Interviewer: The target is a bacterial aldoketomutase: MQLAHTMIRVKDLDATLAFYTKFIGLKEVRRASIGDEATLVFLTDDAGAYHIELTHNHGVDEYELGNQFGHLAFYVDDLEPIVEKAETIGMWYRRSKPTMNSKYIFVKDPNGYDVEILEKKKG

The starting antibody Fv, numbered sequentially along its heavy (HC) and light (LC) chains, is: VH: EVQLVQSGAEVKKPGSSVKVSCKASGGTDNSKVISWVRQAPGQGLEWMGGINIEFKFRNYAQKFQGRVTITADESTSTAYMELSSLRSEDTAVYYCARNEGGPTAFASWGQGTLVTVSS VL: NFMLTQPHSVSESPGKTVTISCTRSSGDIDDGNVYWYQQRPGSAPTTVIYRAWGHPSGVPDRFSGSIDSSSNSASLTISGLKTEDEADYYCQSPDSDRPTAVFGGGTKLTVL

Computed backbone of the complex, before any changes:
């Protein structure tokens, strides 16, 4: 078994794409259509092994998020430049308490999904 | 230095709608989030909602959900707040504010727009 | 939801020091996520403290902020009071789980 992708449904493809490519720093590697019904966009990191699929169902602009799914998460080498970027553009974020051993923030993507950005621990 | 300039005062009848504009000008426009805050006569500040202009996702206070629509035009650096089904208790000064330097840090404020709702 | 509670009014003489409190009703008061705004009569608010301690450009050093975790509160301290400091002061903090903002009820500062 090898992990392939996680799919998320998006209510605004252009906004979601901008968030994951410009803010998170993923790259688009493939795009597909299912007739006139949906557009699929596949994003990956520099390693290229695992994808996030953005699925835009045409004509659907609202979804119920529910309470069962948690969040997506991304590693960074240094969290502080990401925090500075969020502050510069005025984006909402929640930071781990200063007393914790783990450094992370949470942001919301354009669909309301939780996204964790956490600092890799140094060896 | 970024300045926020709002549209002029409005007098409205109950049941109608109002749309207030907020244009960012001057300096470098790095902030992409505009918030709306109102103040009824003699009352405190009340957050209504906000929009990320670049990503166009919106957040509203529960009290205003269904009556407020916040939109933006990135090409003109302008945000809009529309409040529908106006009541006399919606009489207030409406401020826009630019978020920068924190999760809900309002770094700069517009001059305010008086909206009066009367028959 | 949570509430931020401020005293209705405070007063003090010119040249003295005043402290305005802001108590959070539930959840921990977040480190550095408390903001303070000054509103003079007839004017728009202006920002005086970021993140409990930070100063925007142009804010005098006599304005300072602090957090007291034991009382779950933040404070705005104004030293060397001037008559121009007479205004309403509001604290504000984000919700911990949603991109929403909560204001305190405001404190009227009178400089006698």
């Amino acid at each position: 078994m090898q992990l392939a992708h996680t799919m998320i449904r998006v209510k605004d493809l252009d906004a979601t794409l901008a968030f994951y490519t410009k803010f998170i720093g993923l790259k688009e590697v493939r795009r597909a259509s299912i007739g006139d019904e949906a557009t699929l966009v596949f994003l990956t990191d520099d390693a290229g092994a695992y994808h996030i699929e953005l699925t835009h169902n045409h004509g659907v602009d609202e979804y119920e998020l529910g309470n069962q799914f948690g969040h997506l998460a991304f590693y960074v080498d240094d969290l502080e430049p990401i925090v500075e970027k969020a502050e510069t553009i005025g984006m909402w974020y929640r930071r781990s308490k200063p007393t914790m051993n783990s450094k992370y923030i949470f942001v919301k993507d354009p669909n309301g999904y939780d996204v964790e950005i956490l600092e890799k621990k140094k060896g | 230095e970024v300045q926020l300039v709002q549209s002029g005062a409005e007098v409205k009848k109950p049941g109608s709608s109002v749309k207030v504009s907020c244009k960012a000008s001057g300096g470098t426009d790095n902030s992409k989030v505009i918030s709306w805050v109102r103040q009824a006569p003699g009352q405190g500040l009340e957050w209504m909602g906000g929009i990320n202009i670049e990503f166009k996702f919106r957040n509203y206070a529960q009290k205003f959900q269904g009556r407020v629509t916040i939109t933006a035009d990135e090409s003109t650096s302008t945000a809009y707040m529309e409040l529908s089904s106006l009541r006399s208790e919606d009489t207030a000064v409406y401020y826009c504010a630019r978020n920068e330097g924190g999760p809900t840090a309002f770094a700069s404020w517009g001059q305010g727009t008086l909206v009066t709702v009367s028959s | 939801n949570f509430m931020l509670t401020q005293p209705h009014s405070v007063s003090e003489s010119p040249g003295k020091t005043v402290t305005i409190s802001c108590t959070r009703s539930s959840g921990d008061i977040d480190d550095g996520n408390v903001y303070w705004y000054q509103q003079r009569p007839g004017s728009a608010p202006t920002t005086v403290i970021y993140r409990a301690w930070g100063h925007p450009s142009g804010v005098p050093d006599r304005f300072s902020g602090s957090i007291d975790s034991s009382s779950n509160s933040a404070s705005l301290t104004i030293s060397g009071l001037k008559t121009e400091d007479e205004a309403d002061y509001y604290c504000q903090s984000p919700d911990s789980d949603r991109p929403t903002a909560v204001f305190g009820g405001g404190t009227k500062l009178t400089v006698l």

Designer: All structures and outcomes here are computed predictions, unverified by measurement.

Interviewer: Is HC Glu54Thr worth making?

Designer: Probably not; binding is predicted to fall. This CDR-H2 glutamate only grazes target Lys22, yet the threonine candidate cannot be placed reliably. A negative charge near that lysine may help.

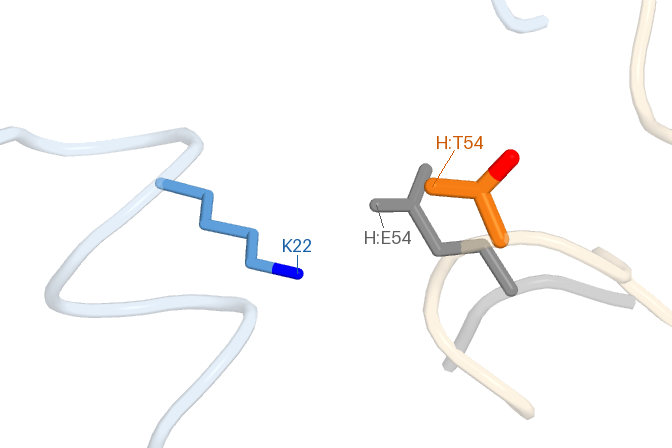
HC Glu54Thr beside target Lys22, with the old side chain gray, the new one orange and the target blue. Each close-up shows one of several predicted models, with close polar atoms joined by dashes; a bond that most other predictions lack is treated as absent in the text.

Interviewer: Does HC Pro103Lys bring stronger binding?

Designer: No; predicted binding roughly matches the reference, still the starting design. In CDR-H3, proline rests against target Trp92 and Tyr93, while lysine keeps only Tyr93. Gains and losses elsewhere may cancel out.

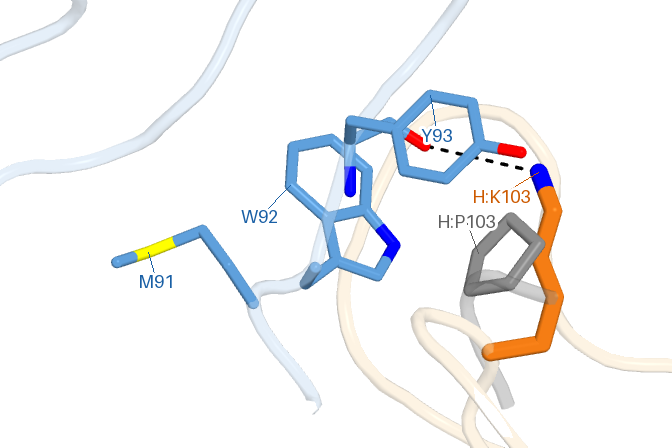
HC Pro103Lys with target Met91, Trp92 and Tyr93.

Interviewer: Does HC Ser31Gly undermine what the reference does well?

Designer: Yes, it is predicted to. Serine brushes target Thr88 and Ile89, and with glycine the binding mode becomes uncertain. Glycine may make CDR-H1 too flexible.

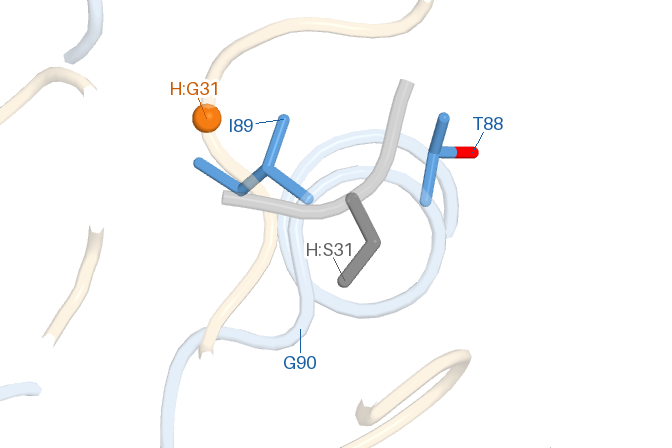
HC Ser31Gly, overlaid on the reference pose, with target Thr88, Ile89 and Gly90.

Interviewer: Does HC Asn52Tyr make the binder stick better?

Designer: No, modelled binding is worse. This CDR-H2 asparagine just reaches target Met91, and the tyrosine candidate finds no dependable fit. The ring may be too bulky here.

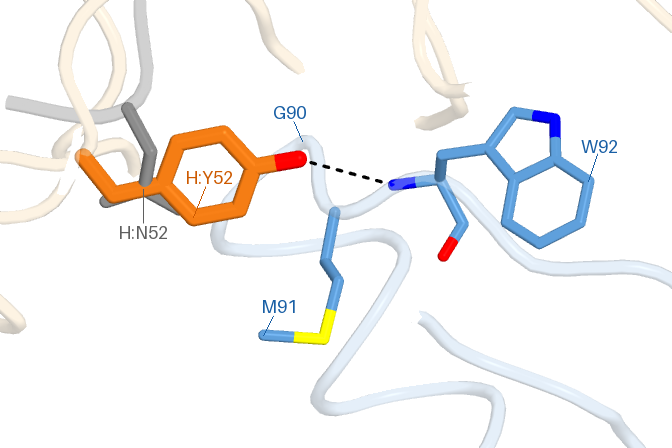
HC Asn52Tyr with target Gly90, Met91 and Trp92.

Interviewer: Is the binder improved by HC Phe57Ile?

Designer: It appears so; predicted binding rises. In CDR-H2, phenylalanine lies against target Pro110, whereas isoleucine also meets Phe19 and the strand residues Lys108 and Asp109. HC Glu54 gains a salt bridge to target Lys22, although contacts with target Tyr93 disappear. A compact, branched hydrophobe probably nestles better between helix and strand. This candidate becomes the reference.

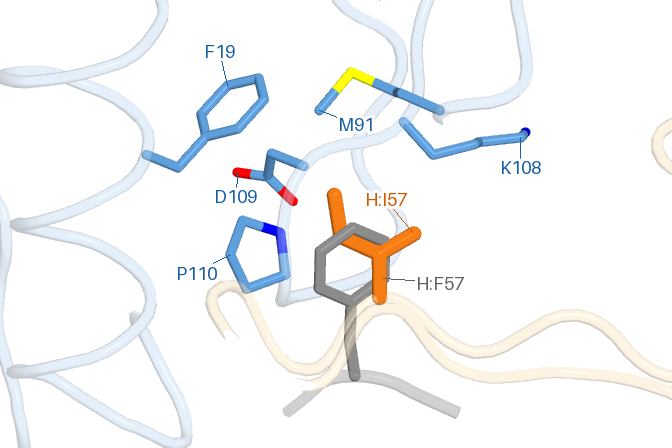
HC Phe57Ile with target Phe19, Lys108, Asp109 and Pro110.

Interviewer: Does HC Ile57Lys represent an improvement?

Designer: No, a large predicted regression, with no trustworthy placement. It puts a positive charge where isoleucine meets target Phe19, Pro110 and Lys108, probably spoiling the nonpolar fit.

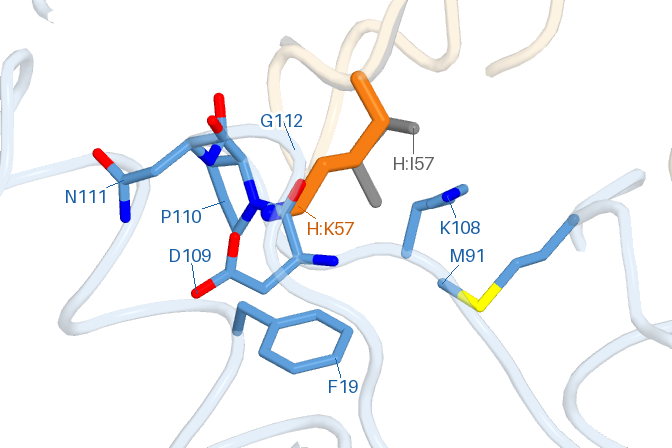
HC Ile57Lys, overlaid on the reference pose, with target Phe19, Lys108, Asp109 and Pro110.

Interviewer: Would HC Asn99Leu be worthwhile?

Designer: Probably not; binding is predicted to fall sharply. This CDR-H3 asparagine only skims target Gly90, yet leucine leaves the complex poorly defined. That faint contact doesn't explain so large a loss.

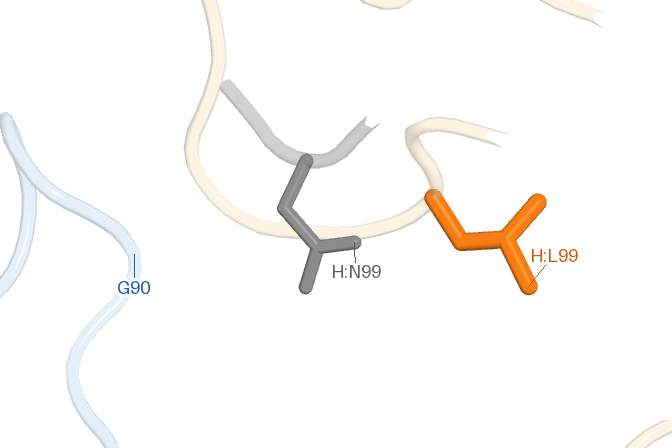
HC Asn99Leu, overlaid on the reference pose, with target Gly90.

Interviewer: Does HC Gly102Glu give stronger binding than the reference?

Designer: No, modelled binding weakens greatly. This CDR-H3 glycine hydrogen-bonds to target Glu87, backbone to backbone, and the candidate has no convincing arrangement. The added glutamate may crowd the loop or repel Glu87.

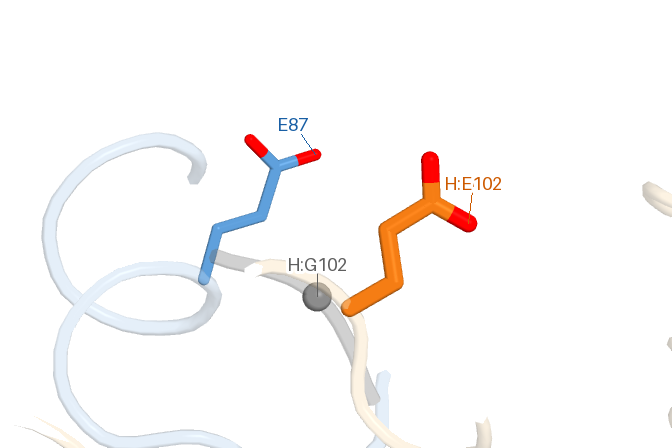
HC Gly102Glu with target Glu87.

Interviewer: Does HC Phe55Met undercut the reference?

Designer: Yes, severely, in the prediction. The CDR-H2 ring sits in a hydrophobic patch of target Ala18, Phe19, Phe23, Ile89 and Met91. Methionine yields no reliable complex, suggesting that a flexible chain cannot replace a flat, rigid ring.

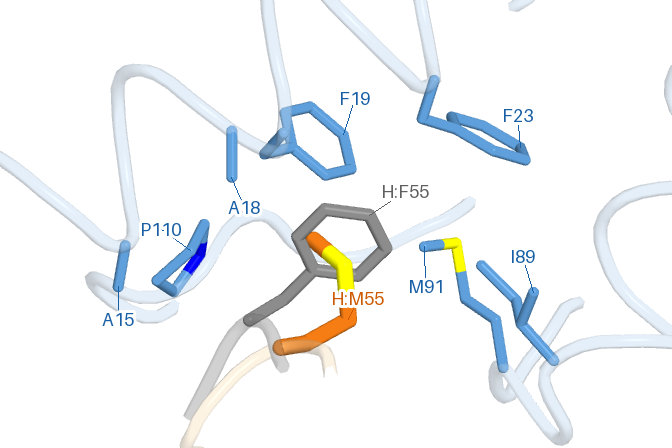
HC Phe55Met with target Ala18, Phe19, Phe23, Ile89 and Met91.

Interviewer: Does HC Phe55Leu help the binder stick?

Designer: No, expected binding is far worse. Where phenylalanine covers that patch, leucine leaves the binder's position in doubt. Hydrophobicity alone seems insufficient beside target Phe19 and Phe23.

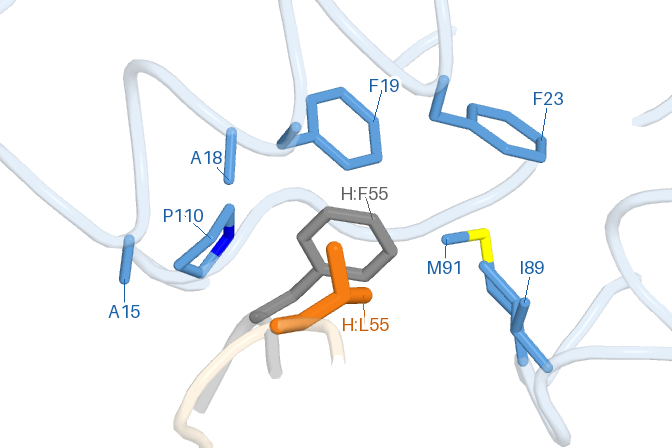
HC Phe55Leu with target Ala18, Phe19, Phe23, Ile89 and Met91.

Interviewer: Is the binder improved by HC Asn52Val?

Designer: It appears so, with a large predicted gain. Asparagine only grazes target Ile89 in the current reference, while valine presses against Met91. LC Asp95 gains a backbone hydrogen bond to target Trp92, and HC Asn30 loses contact with target Thr88. Given the earlier tyrosine result, this site seems to suit something small and nonpolar. Valine joins HC Ile57 in the new reference.

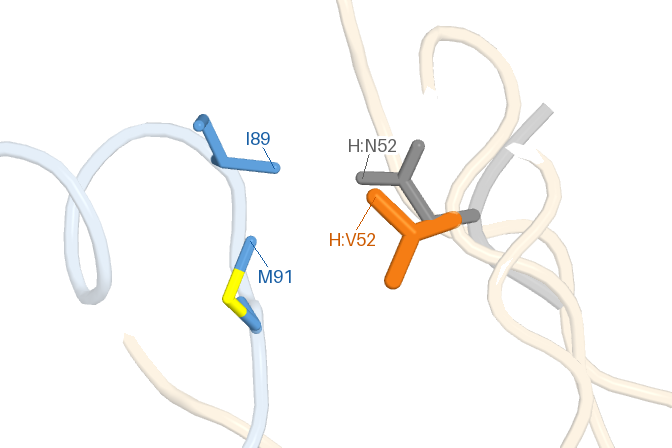
HC Asn52Val with target Ile89 and Met91.

Interviewer: Does LC Arg98Lys represent an improvement?

Designer: No; predicted binding is neither better nor worse. Either residue in CDR-L3 makes a backbone hydrogen bond to target Trp92, which may explain why the side-chain swap matters little.

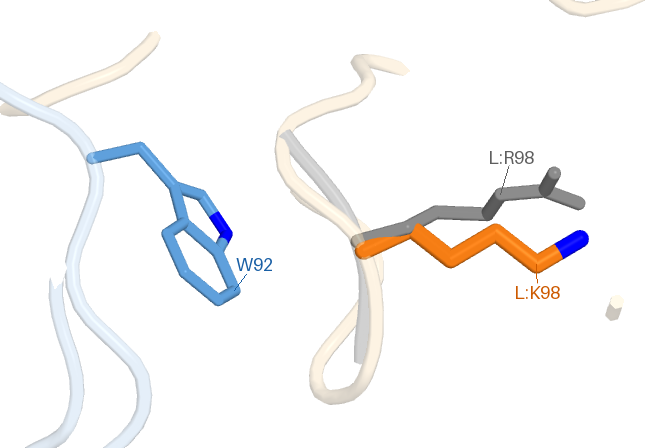
LC Arg98Lys with target Trp92.

Interviewer: Is LC Asp30Gly worth it?

Designer: Not for binding; no change is expected. Neither aspartate nor glycine at this CDR-L1 position keeps a lasting contact with the target.

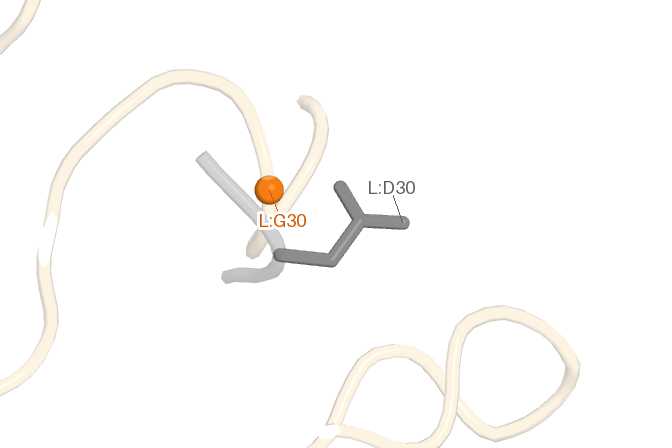
LC Asp30Gly, with no target residue close enough to draw.

Interviewer: Does HC Phe55Trp bring stronger binding?

Designer: No, predicted binding weakens. Tryptophan keeps phenylalanine's partners, now target Ala18, Phe19, Phe23 and Met91, and adds Ile89. Other contacts form at target Ile89 and Gly90, but HC Lys56 leaves target Ala15 and LC Asp95 loses its bond to target Trp92. The larger ring may shift the surrounding interface unfavorably.

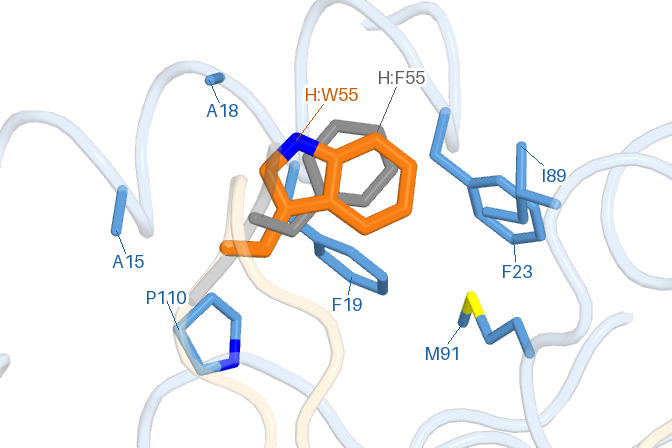
HC Phe55Trp with target Ala18, Phe19, Phe23, Ile89 and Met91.

Interviewer: Does LC Asp31Thr undermine the reference?

Designer: No, it is predicted to keep pace. Neither residue in CDR-L1 steadily engages the target. The bond from LC Asp95 to target Trp92 disappears here too, so it seems dispensable.

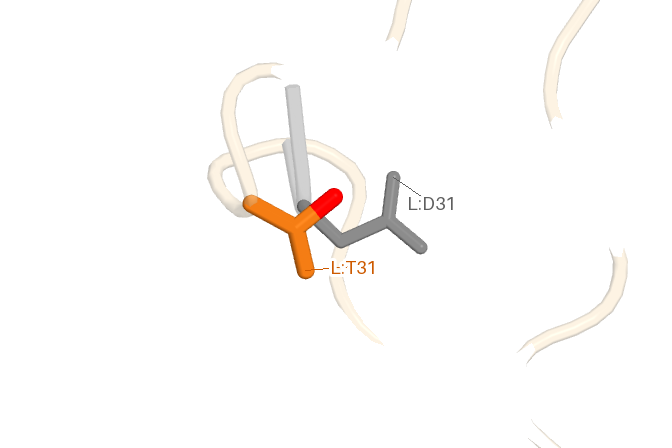
LC Asp31Thr, with no target residue near enough to show.

Interviewer: Does LC Arg51Lys make the binder stick better?

Designer: No, modelled binding stays roughly where it is. Lysine preserves arginine's salt bridge from CDR-L2 to target Glu87, so either positive side chain seems adequate. LC Asp95 again loses its hydrogen bond.

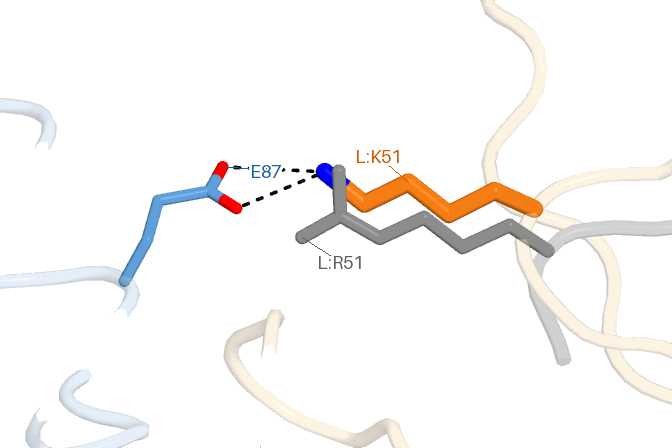
LC Arg51Lys with target Glu87.

Interviewer: Is the binder improved by HC Glu54Tyr?

Designer: It appears not; predicted binding worsens. Glutamate only brushes target Lys22 in this reference, whereas tyrosine leans on it and hydrogen-bonds to it, while the LC Asp95 bond is lost. As with threonine, removing the negative charge may be the cost, despite the closer contact.

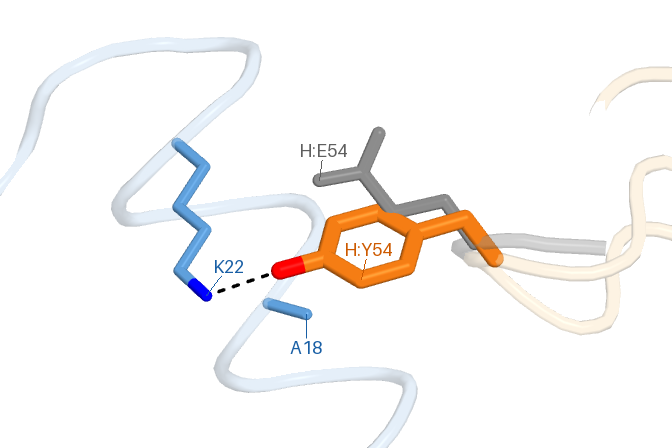
HC Glu54Tyr with target Ala18 and Lys22.

Interviewer: Which design comes out best overall?

Designer: The one carrying the mutations HC Phe57Ile and HC Asn52Val. It is predicted to bind far better than the start, with moderate confidence in its interface.

Its sequence is: VH: EVQLVQSGAEVKKPGSSVKVSCKASGGTDNSKVISWVRQAPGQGLEWMGGIVIEFKIRNYAQKFQGRVTITADESTSTAYMELSSLRSEDTAVYYCARNEGGPTAFASWGQGTLVTVSS VL: NFMLTQPHSVSESPGKTVTISCTRSSGDIDDGNVYWYQQRPGSAPTTVIYRAWGHPSGVPDRFSGSIDSSSNSASLTISGLKTEDEADYYCQSPDSDRPTAVFGGGTKLTVL

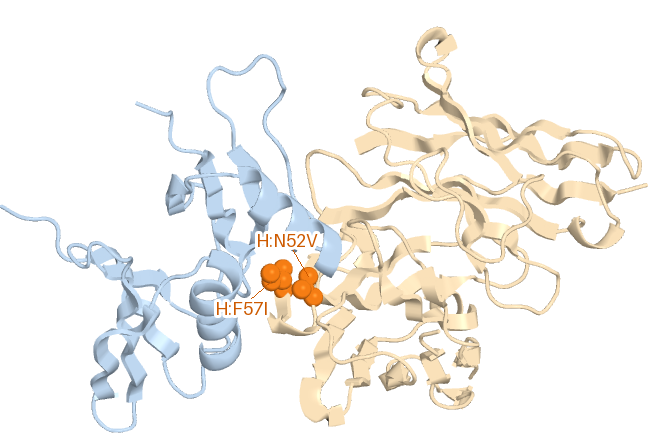
The final complex, with the target pale blue, the binder pale orange and the side chains from HC Asn52Val and HC Phe57Ile as orange spheres.

Interviewer: What does this target want from a binder?

Designer: The predictions favor closely fitted hydrophobic side chains in CDR-H2. That means phenylalanine at HC 55 against target Ala18, Phe19, Phe23 and Met91, isoleucine at HC 57 reaching from target Phe19 to Lys108 through Pro110, and a small valine at HC 52 against target Met91.

Around that core, they favor keeping HC Glu54 near target Lys22, along with HC Ser31, Asn99 and Gly102. Either arginine or lysine at LC 51 pairs with target Glu87, and the light-chain mutations considered make little difference.

They argue against lysine at HC 57, a bulky ring at HC 52, glutamate at HC 102, and methionine, leucine or tryptophan at HC 55. Extra contacts alone do not ensure stronger predicted binding; shape and charge seem to matter more.